Substitutions in a minibinder against a DUF2493 domain-containing protein

The target was a DUF2493 domain-containing protein, with the sequence MAAGGVSKILACGGREYRDYRRLSSVLDNLCHERGWIVGSPDGLWMPNVTVISGMARGADTLAVDWATDNFCPTLKFYADWDTHGKAAGPIRNQQMIDEGKPDLVVAFPGGRGTADMVRRSRKAGIEVVEILA

The starting minibinder had the sequence SLSEEIREFQKIAETSDDIAEKLAGLIALVKIFMFVDKFDKEQLEEVGEVFDAIEEELEEVAEKSDEVSVNFKKLKEIFKEAKEKIREKQQ

A model of the two together, with the target as the first chain:
């Protein structure tokens, strides 16, 4: 647990990513390895993070489902297509960094939007874990 | 330790100026309460001391937070179940 707060994970990936079981296993394992959990004296535990999501379908939505299943709060960021047109995705991605302030970005398989999120995260000095197909 | 985790989450809940961070701290405390069946007597006493302190705060923070999504109804259920289990173990 980071000083002064509960750790924050930004999960991203393709709009067609549908493998909830794998996403759940990856996030569970990362939280456990990093000590981002709450647990009982006898070794039972559950994840304890805030999830940041860009609210696209696919990986973004599955991450919110995972947060719900694990009783984790979510910070949701929506692209404003009406205002920004094609720039809405990149703007929302930057907002997640600037306002969400993730401690870790987990990128599931995806396309250009996922690549944009990874690039911005690394430019900001945020750790990125990329999950291979 | 459990004592250190409770104090850290209480500190986050009591002192953070960011409502999302306060709620995350309170939710962490509620999650700890989900494990009360596994606690020894000393741990149960410490949890009991925290219980009433956070109940009102949890409801107040949840009402004010538009940016954070959480199932408040489920949180209340967990909280009620934990209170019942603590009473049972103190008999």
């Amino acid at each position: 647990m980071a000083a002064g707060g509960v750790s924050k994970i930004l999960a991203c990936g393709g709009r067609e990513y549908r493998d909830y079981r794998r996403l759940s296993s990856v996030l569970d394992n990362l939280c456990h390895e990093r000590g981002w959990i709450v647990g009982s004296p006898d070794g039972l535990w559950m994840p304890n993070v805030t999830v940041i999501s860009g609210m696209a379908r696919g990986a973004d939505t599955l991450a919110v489902d995972w947060a719900t299943d694990n009783f984790c709060p979510t910070l949701k960021f929506y692209a404003d297509w009406d205002t920004h047109g094609k720039a809405a995705g990149p703007i929302r991605n930057q907002q997640m960094i600037d306002e969400g302030k993730p401690d870790l970005v987990v990128a599931f398989p995806g396309g250009r939007g996922t690549a944009d999120m990874v690039r911005r995260s690394r430019k900001a000095g945020i750790e990125v874990v990329e999950i291979l197909a | 330790s459990l004592s250190e985790e409770i104090r850290e989450f209480q500190k986050i809940a009591e002192t953070s100026d960011d409502i999302a961070e306060k709620l995350a701290g309170l939710i962490a405390l509620v999650k700890i309460f989900m494990f009360v069946d596994k606690f020894d007597k000393e741990q149960l006493e410490e949890v009991g001391e925290v219980f009433d302190a956070i109940e009102e705060e949890l409801e107040e923070v949840a009402e004010k937070s538009d940016e954070v999504s959480v199932n408040f109804k489920k949180l209340k259920e967990i909280f009620k179940e934990a209170k019942e289990k603590i009473r049972e173990k103190q008999q």

All structures and effects on binding were computed, not measured.

The first mutant combined E8I, I12Y and S69T. Binder E8 had touched target M1, I12 had touched target M1 and G5, and S69 had made a backbone hydrogen bond with target T74. The substitutions were predicted to destabilize the complex, and the starting design remained the incumbent. T69 added a hydrogen bond to target K76 and Y12 lay against target G4 and G5, but positions 8, 9 and 12 all lost target M1, which may have outweighed the gain.

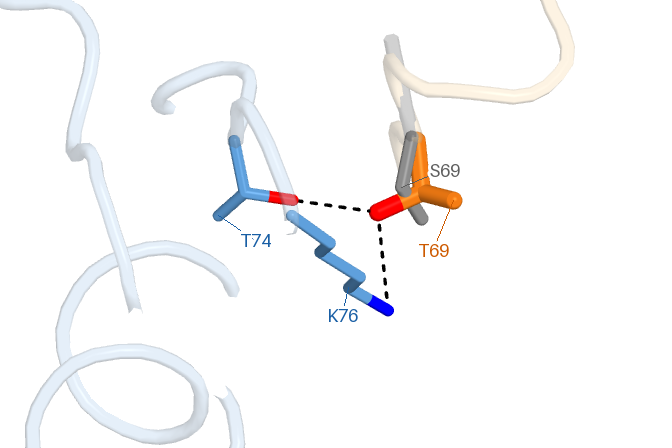
S69T beside target T74 and K76, with the old side chain gray, the new one orange and target residues blue. In every panel, a dashed line is a polar contact in that particular model; the text goes by what most predictions agree on, which may be fewer bonds.

E21Q, A24L and S69A altered a salt bridge to target K8, a contact with target V6 and the residue paired with target T74. In the model, this mutant behaved as a severely compromised binder. No reliable pose emerged, though lost charge pairing or leucine's bulk could have been responsible.

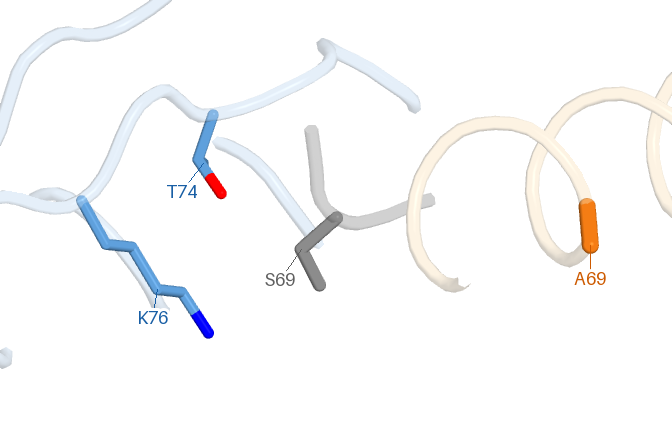
S69A, laid onto the incumbent's pose, with target T74 and K76.

In the mutant carrying I27V, D40T and K73E, only the original I27 had consistently touched the target, at P73. The binder was predicted to hold the target about as firmly, and the incumbent stayed. Valine still reached target P73, now joined by binder L23, while binder K31 lost its contacts with target M46 and N48. Positions 40 and 73 remained off the interface, which probably explained their tolerance.

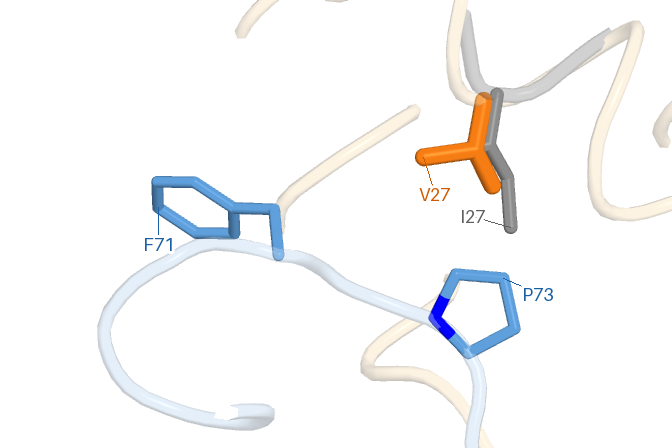
I27V with target F71 and P73.

E21R, A24V and K74I replaced residues that met target K8, V6 and F71, respectively. The mutant was expected to fall far short of the incumbent in binding. Its placement was uncertain, but arginine facing the positive target K8 was one plausible liability.

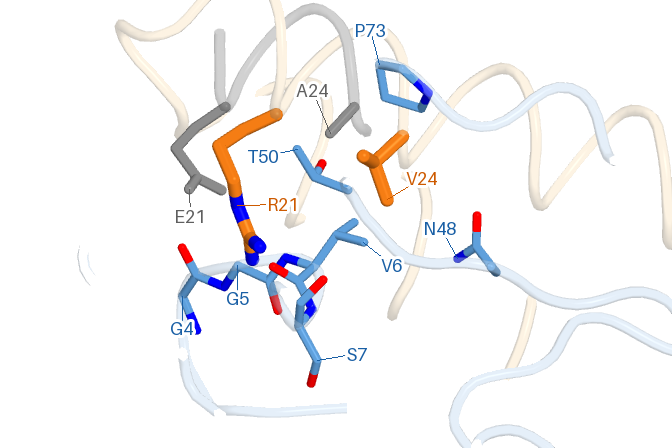
A24V and E21R, laid onto the incumbent's pose, with target V6, N48, T50 and P73.

M34F, F35Y and L75Q came next. Binder M34 had rested on target M46 and L75 on target F71, while F35 lay across target V38, G39, S40, L44, W45 and M46. The model indicated a greatly weakened interface and gave no dependable pose. Adding polar groups at these largely nonpolar contacts may have been costly.

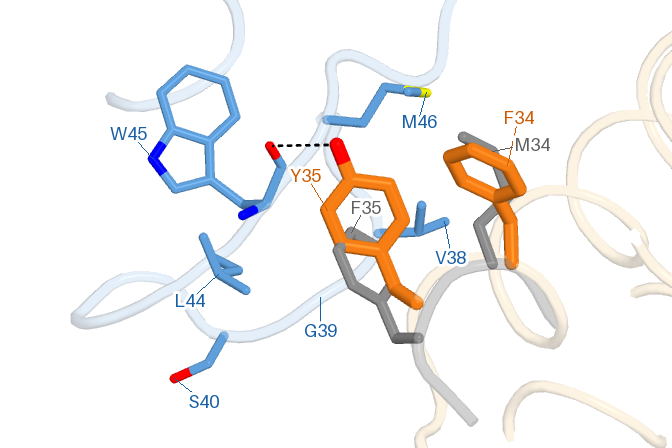
F35Y and M34F with target V38, L44, W45 and M46.

The next mutant carried A24T, E67Q and S69T. Binder A24 had touched target V6, E67 had only grazed the target strand from T74 to K76, and S69 had paired with target T74. The substitutions were predicted to stabilize the complex, and this mutant became the incumbent.

T24 packed against target V6, N48, V49 and P73 and hydrogen-bonded to target T50, a suitable role for a small side chain bearing both a methyl and a hydroxyl. Q67 lay against target L75 and K76 and hydrogen-bonded to the latter's backbone, while T69 kept its pairing and packed on target K76. Binder D18 also gained a salt bridge to target K8, and A20 reached target T50. Better filling around position 24 and firmer strand pairing probably helped, although no substitution was isolated.

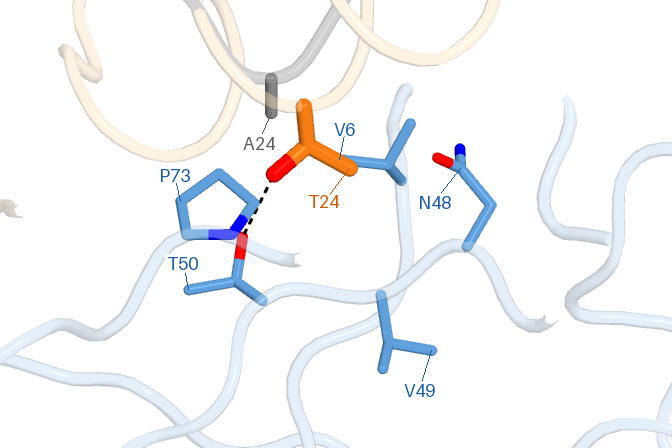
A24T with target V6, N48, V49, T50 and P73.

M34K, F35R and T69S changed the residues covering target M46, the patch around target V38 and L44, and target K76. The mutant behaved computationally as a much poorer binder. It could not be placed reliably, perhaps because charged side chains were ill suited to covering nonpolar surface.

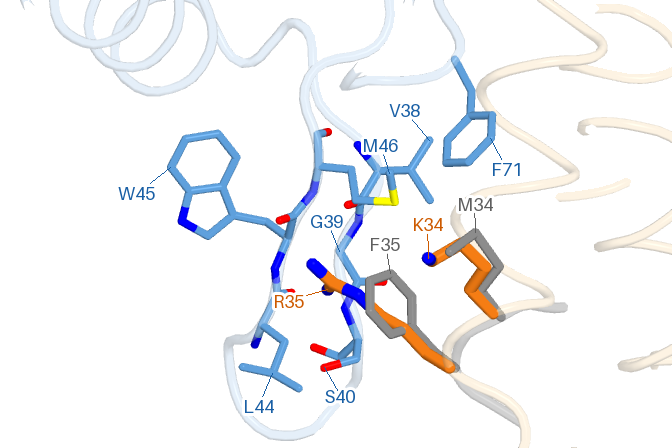
F35R and M34K, laid onto the incumbent's pose, with target V38, L44, W45 and M46.

I12T and F39M replaced residues resting on target G5 and P41, respectively. With them, the binder was predicted to hold the target far less firmly. T12 only brushed target G5 and V6, M39 made no lasting contact, and binder K31 lost its hydrogen bond to target N48. These peripheral hydrophobic residues may have steadied the whole interface.

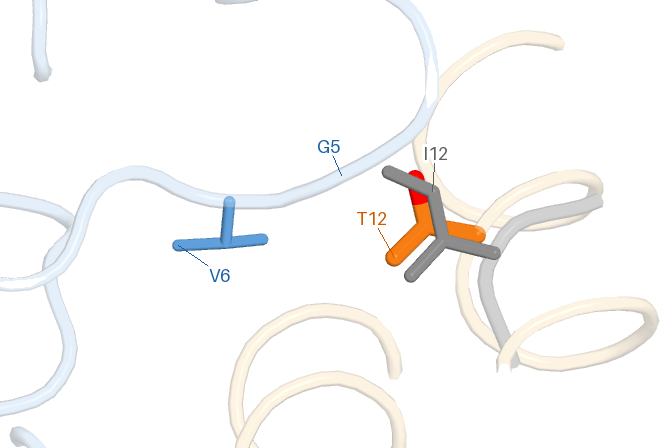
I12T with target G5 and V6.

E8R, E21Y and F35D followed. Binder E8 no longer had a stable contact, E21 lay against target V6 and K8, and F35 covered the patch around target V38. Binding was expected to fall well below the incumbent's. No trustworthy pose was found, and a short, charged aspartate seemed an especially poor substitute for the aromatic ring.

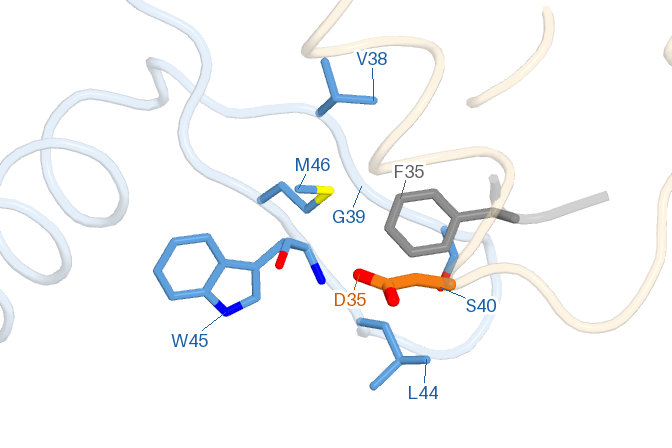
F35D, laid onto the incumbent's pose, with target V38, L44, W45 and M46.

D18S and F39H altered the salt bridge to target K8 and the contact with target P41. The model suggested a much weaker interface, with no well-defined pose. Serine could not supply the negative charge, and histidine was presumably a more polar partner than the proline favored.

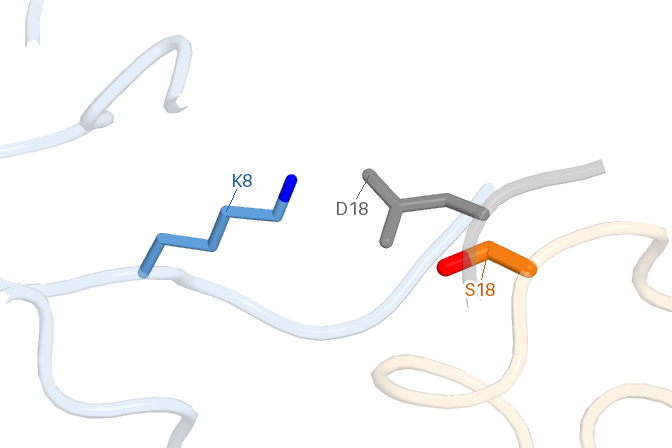
D18S, laid onto the incumbent's pose, with target K8.

E21D and T24Q changed the residue against target V6 and K8 and the threonine bonded to target T50. The pair was predicted to destabilize the complex. D21 formed a salt bridge with target K8, and Q24 hydrogen-bonded to target N48 and T50. However, position 24 lost target P73, binder A20 lost target T50, and binder K31 lost its bond to target N48. The new polar contacts apparently did not repay the poorer fit.

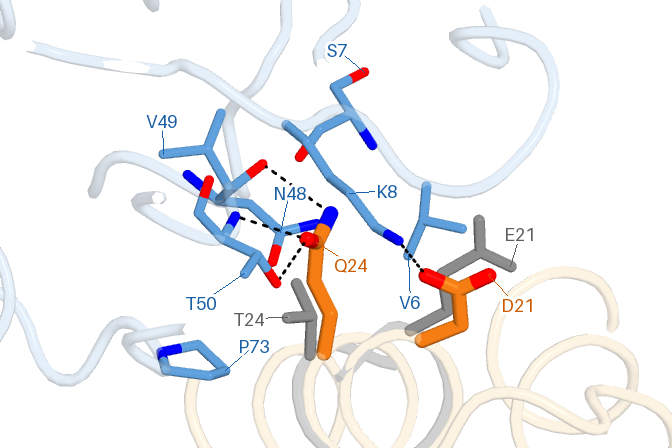
T24Q and E21D with target V6, K8, N48, T50 and P73.

D18E, A20I and F35I replaced the partners of target K8, T50 and the V38 patch. In the calculations, the mutant behaved as a badly impaired binder without a credible pose. Charge and hydrophobicity were conserved, suggesting that side-chain size and shape also mattered.

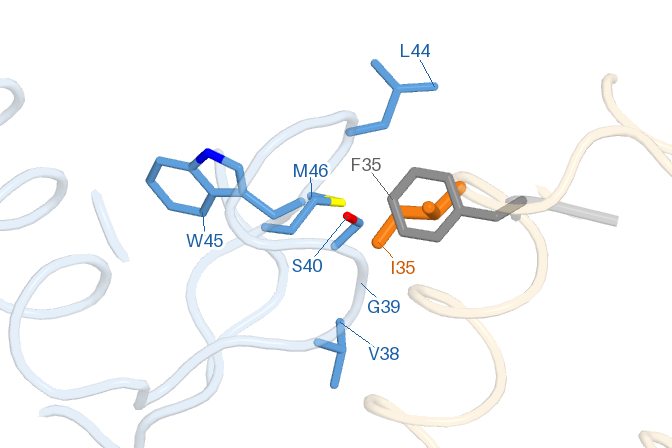
F35I with target V38, L44, W45 and M46.

F9I and T24D altered the ring against target V6 and V38 and the threonine between target V6, T50 and P73. The binder was predicted to hold the target much less firmly. Its position was unresolved, but a smaller residue at 9 or a partly buried charge at 24 could have been costly.

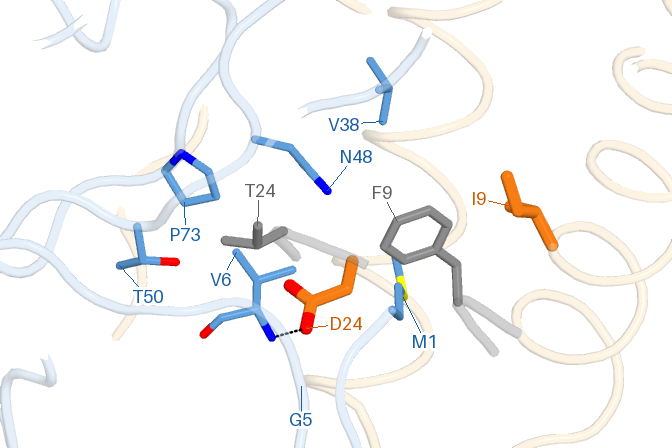
T24D and F9I with target V6, V38, T50 and P73.

Another mutant combined A20L, A28Q and K74H. Binder A20 had touched target T50, A28 had grazed target V38 and N48, and K74 had lain on target F71. It was expected to bind far worse than the incumbent. No firm pose resulted, possibly because larger residues at the alanine positions kept the helix from seating.

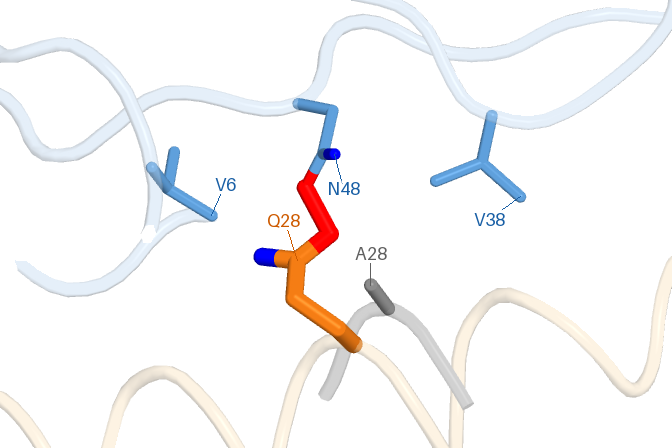
A28Q with target V6, V38 and N48.

K31R and Q67D came next. Binder K31 had packed on target V38, M46 and F71 and hydrogen-bonded to target N48 and the backbone of P47, N70 and F71, while Q67 had paired with target K76. The model pointed to a severely weakened interface. With no reliable pose the cause was unclear, though arginine's broad head might not have fitted where lysine's amine had.

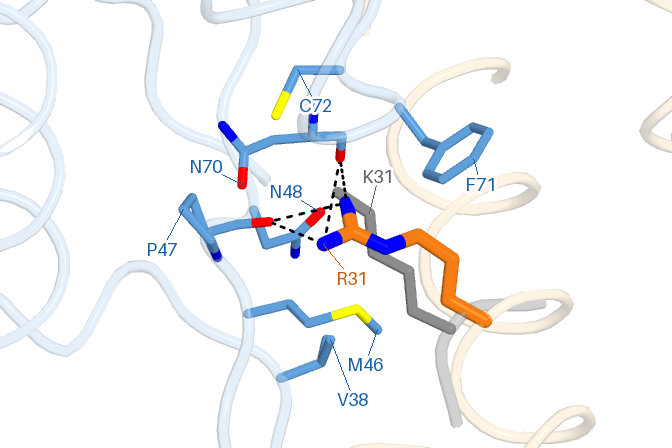
K31R with target V38, M46, P47, N48, N70 and F71.

I27V and I54V shortened a residue touching target F71 and P73 and another with no stable target contact. The pair was predicted to stabilize the complex, and the mutant became the incumbent. V27 retained target F71 but not P73, V54 stayed off the interface, and binder A20 no longer packed on target T50. These contacts did not explain the gain, and I27V had earlier appeared in a neutral mutant.

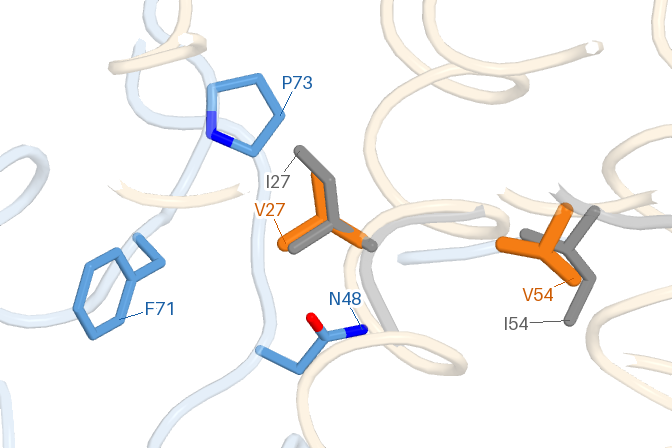
I27V and I54V with target N48, F71 and P73.

T24S, K31V and Q67Y replaced residues hydrogen-bonded to target T50, the pocket around target N48, and target K76. The mutant was modelled as a far poorer binder, with no convincing pose. Valine lacked lysine's reach and amine, and serine lacked threonine's methyl, so both packing and hydrogen bonding probably suffered.

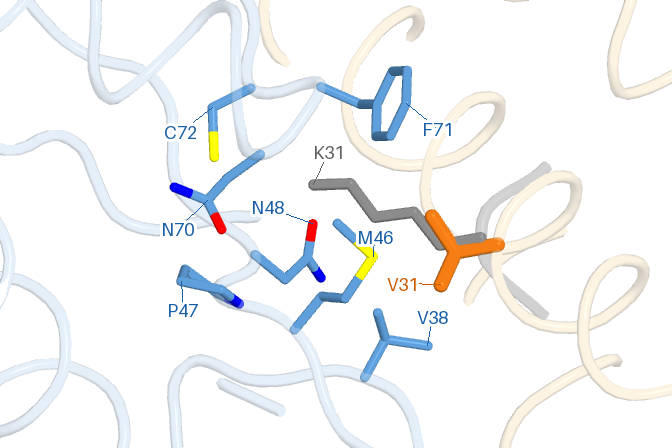
K31V with target V38, M46, P47, N48, N70 and F71.

E8N and I78L changed a residue without a lasting contact and one resting on target F71. The binder was predicted to hold the target about as firmly, and the incumbent stayed. N8 remained off the interface and L78 still touched target F71, suggesting that either aliphatic side chain sufficed.

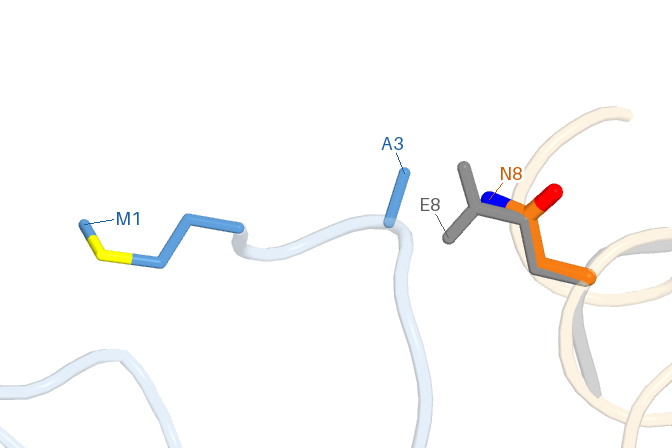
E8N with target M1 and A3.

The best design carried A24T, I27V, I54V, E67Q and S69T, and was predicted to bind far better than the start, with a confidently modelled interface. Its sequence was SLSEEIREFQKIAETSDDIAEKLTGLVALVKIFMFVDKFDKEQLEEVGEVFDAVEEELEEVAEKSDQVTVNFKKLKEIFKEAKEKIREKQQ

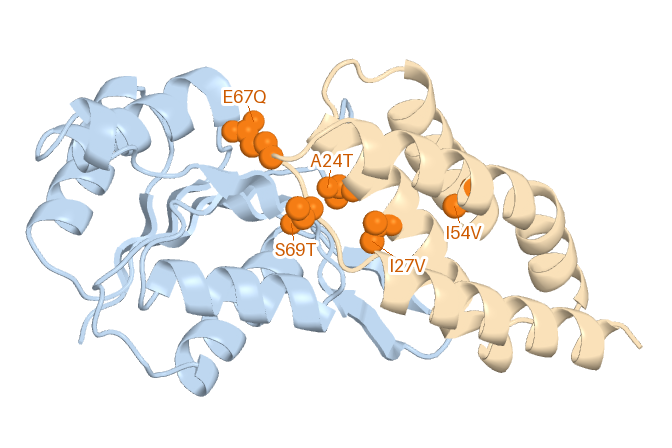
The final complex, with the target pale blue, the binder pale orange and side chains differing from the start as orange spheres.

Because substitutions were always made in groups, preferences at single positions remained inferences. The predictions favored a binder whose second helix placed a compact threonine at 24 between target V6, T50 and P73, a lysine at 31 among the polar groups of target P47, N48 and N70, and a phenylalanine at 35 over target V38 and L44. They also favored Q67 and T69 along the target's T74 to F77 strand, aspartate at 18 near target K8, and hydrophobic residues at 9, 12 and 39. Target F71 was best left covered by the largely aliphatic side chains at 27, 34, 74, 75 and 78, with some latitude at 27 and 78. The changes to avoid were added bulk at 20, 24 or 28, charge on the nonpolar patches, loss of the acidic residues near target K8, and replacement of binder K31 or F35, even with similar residues.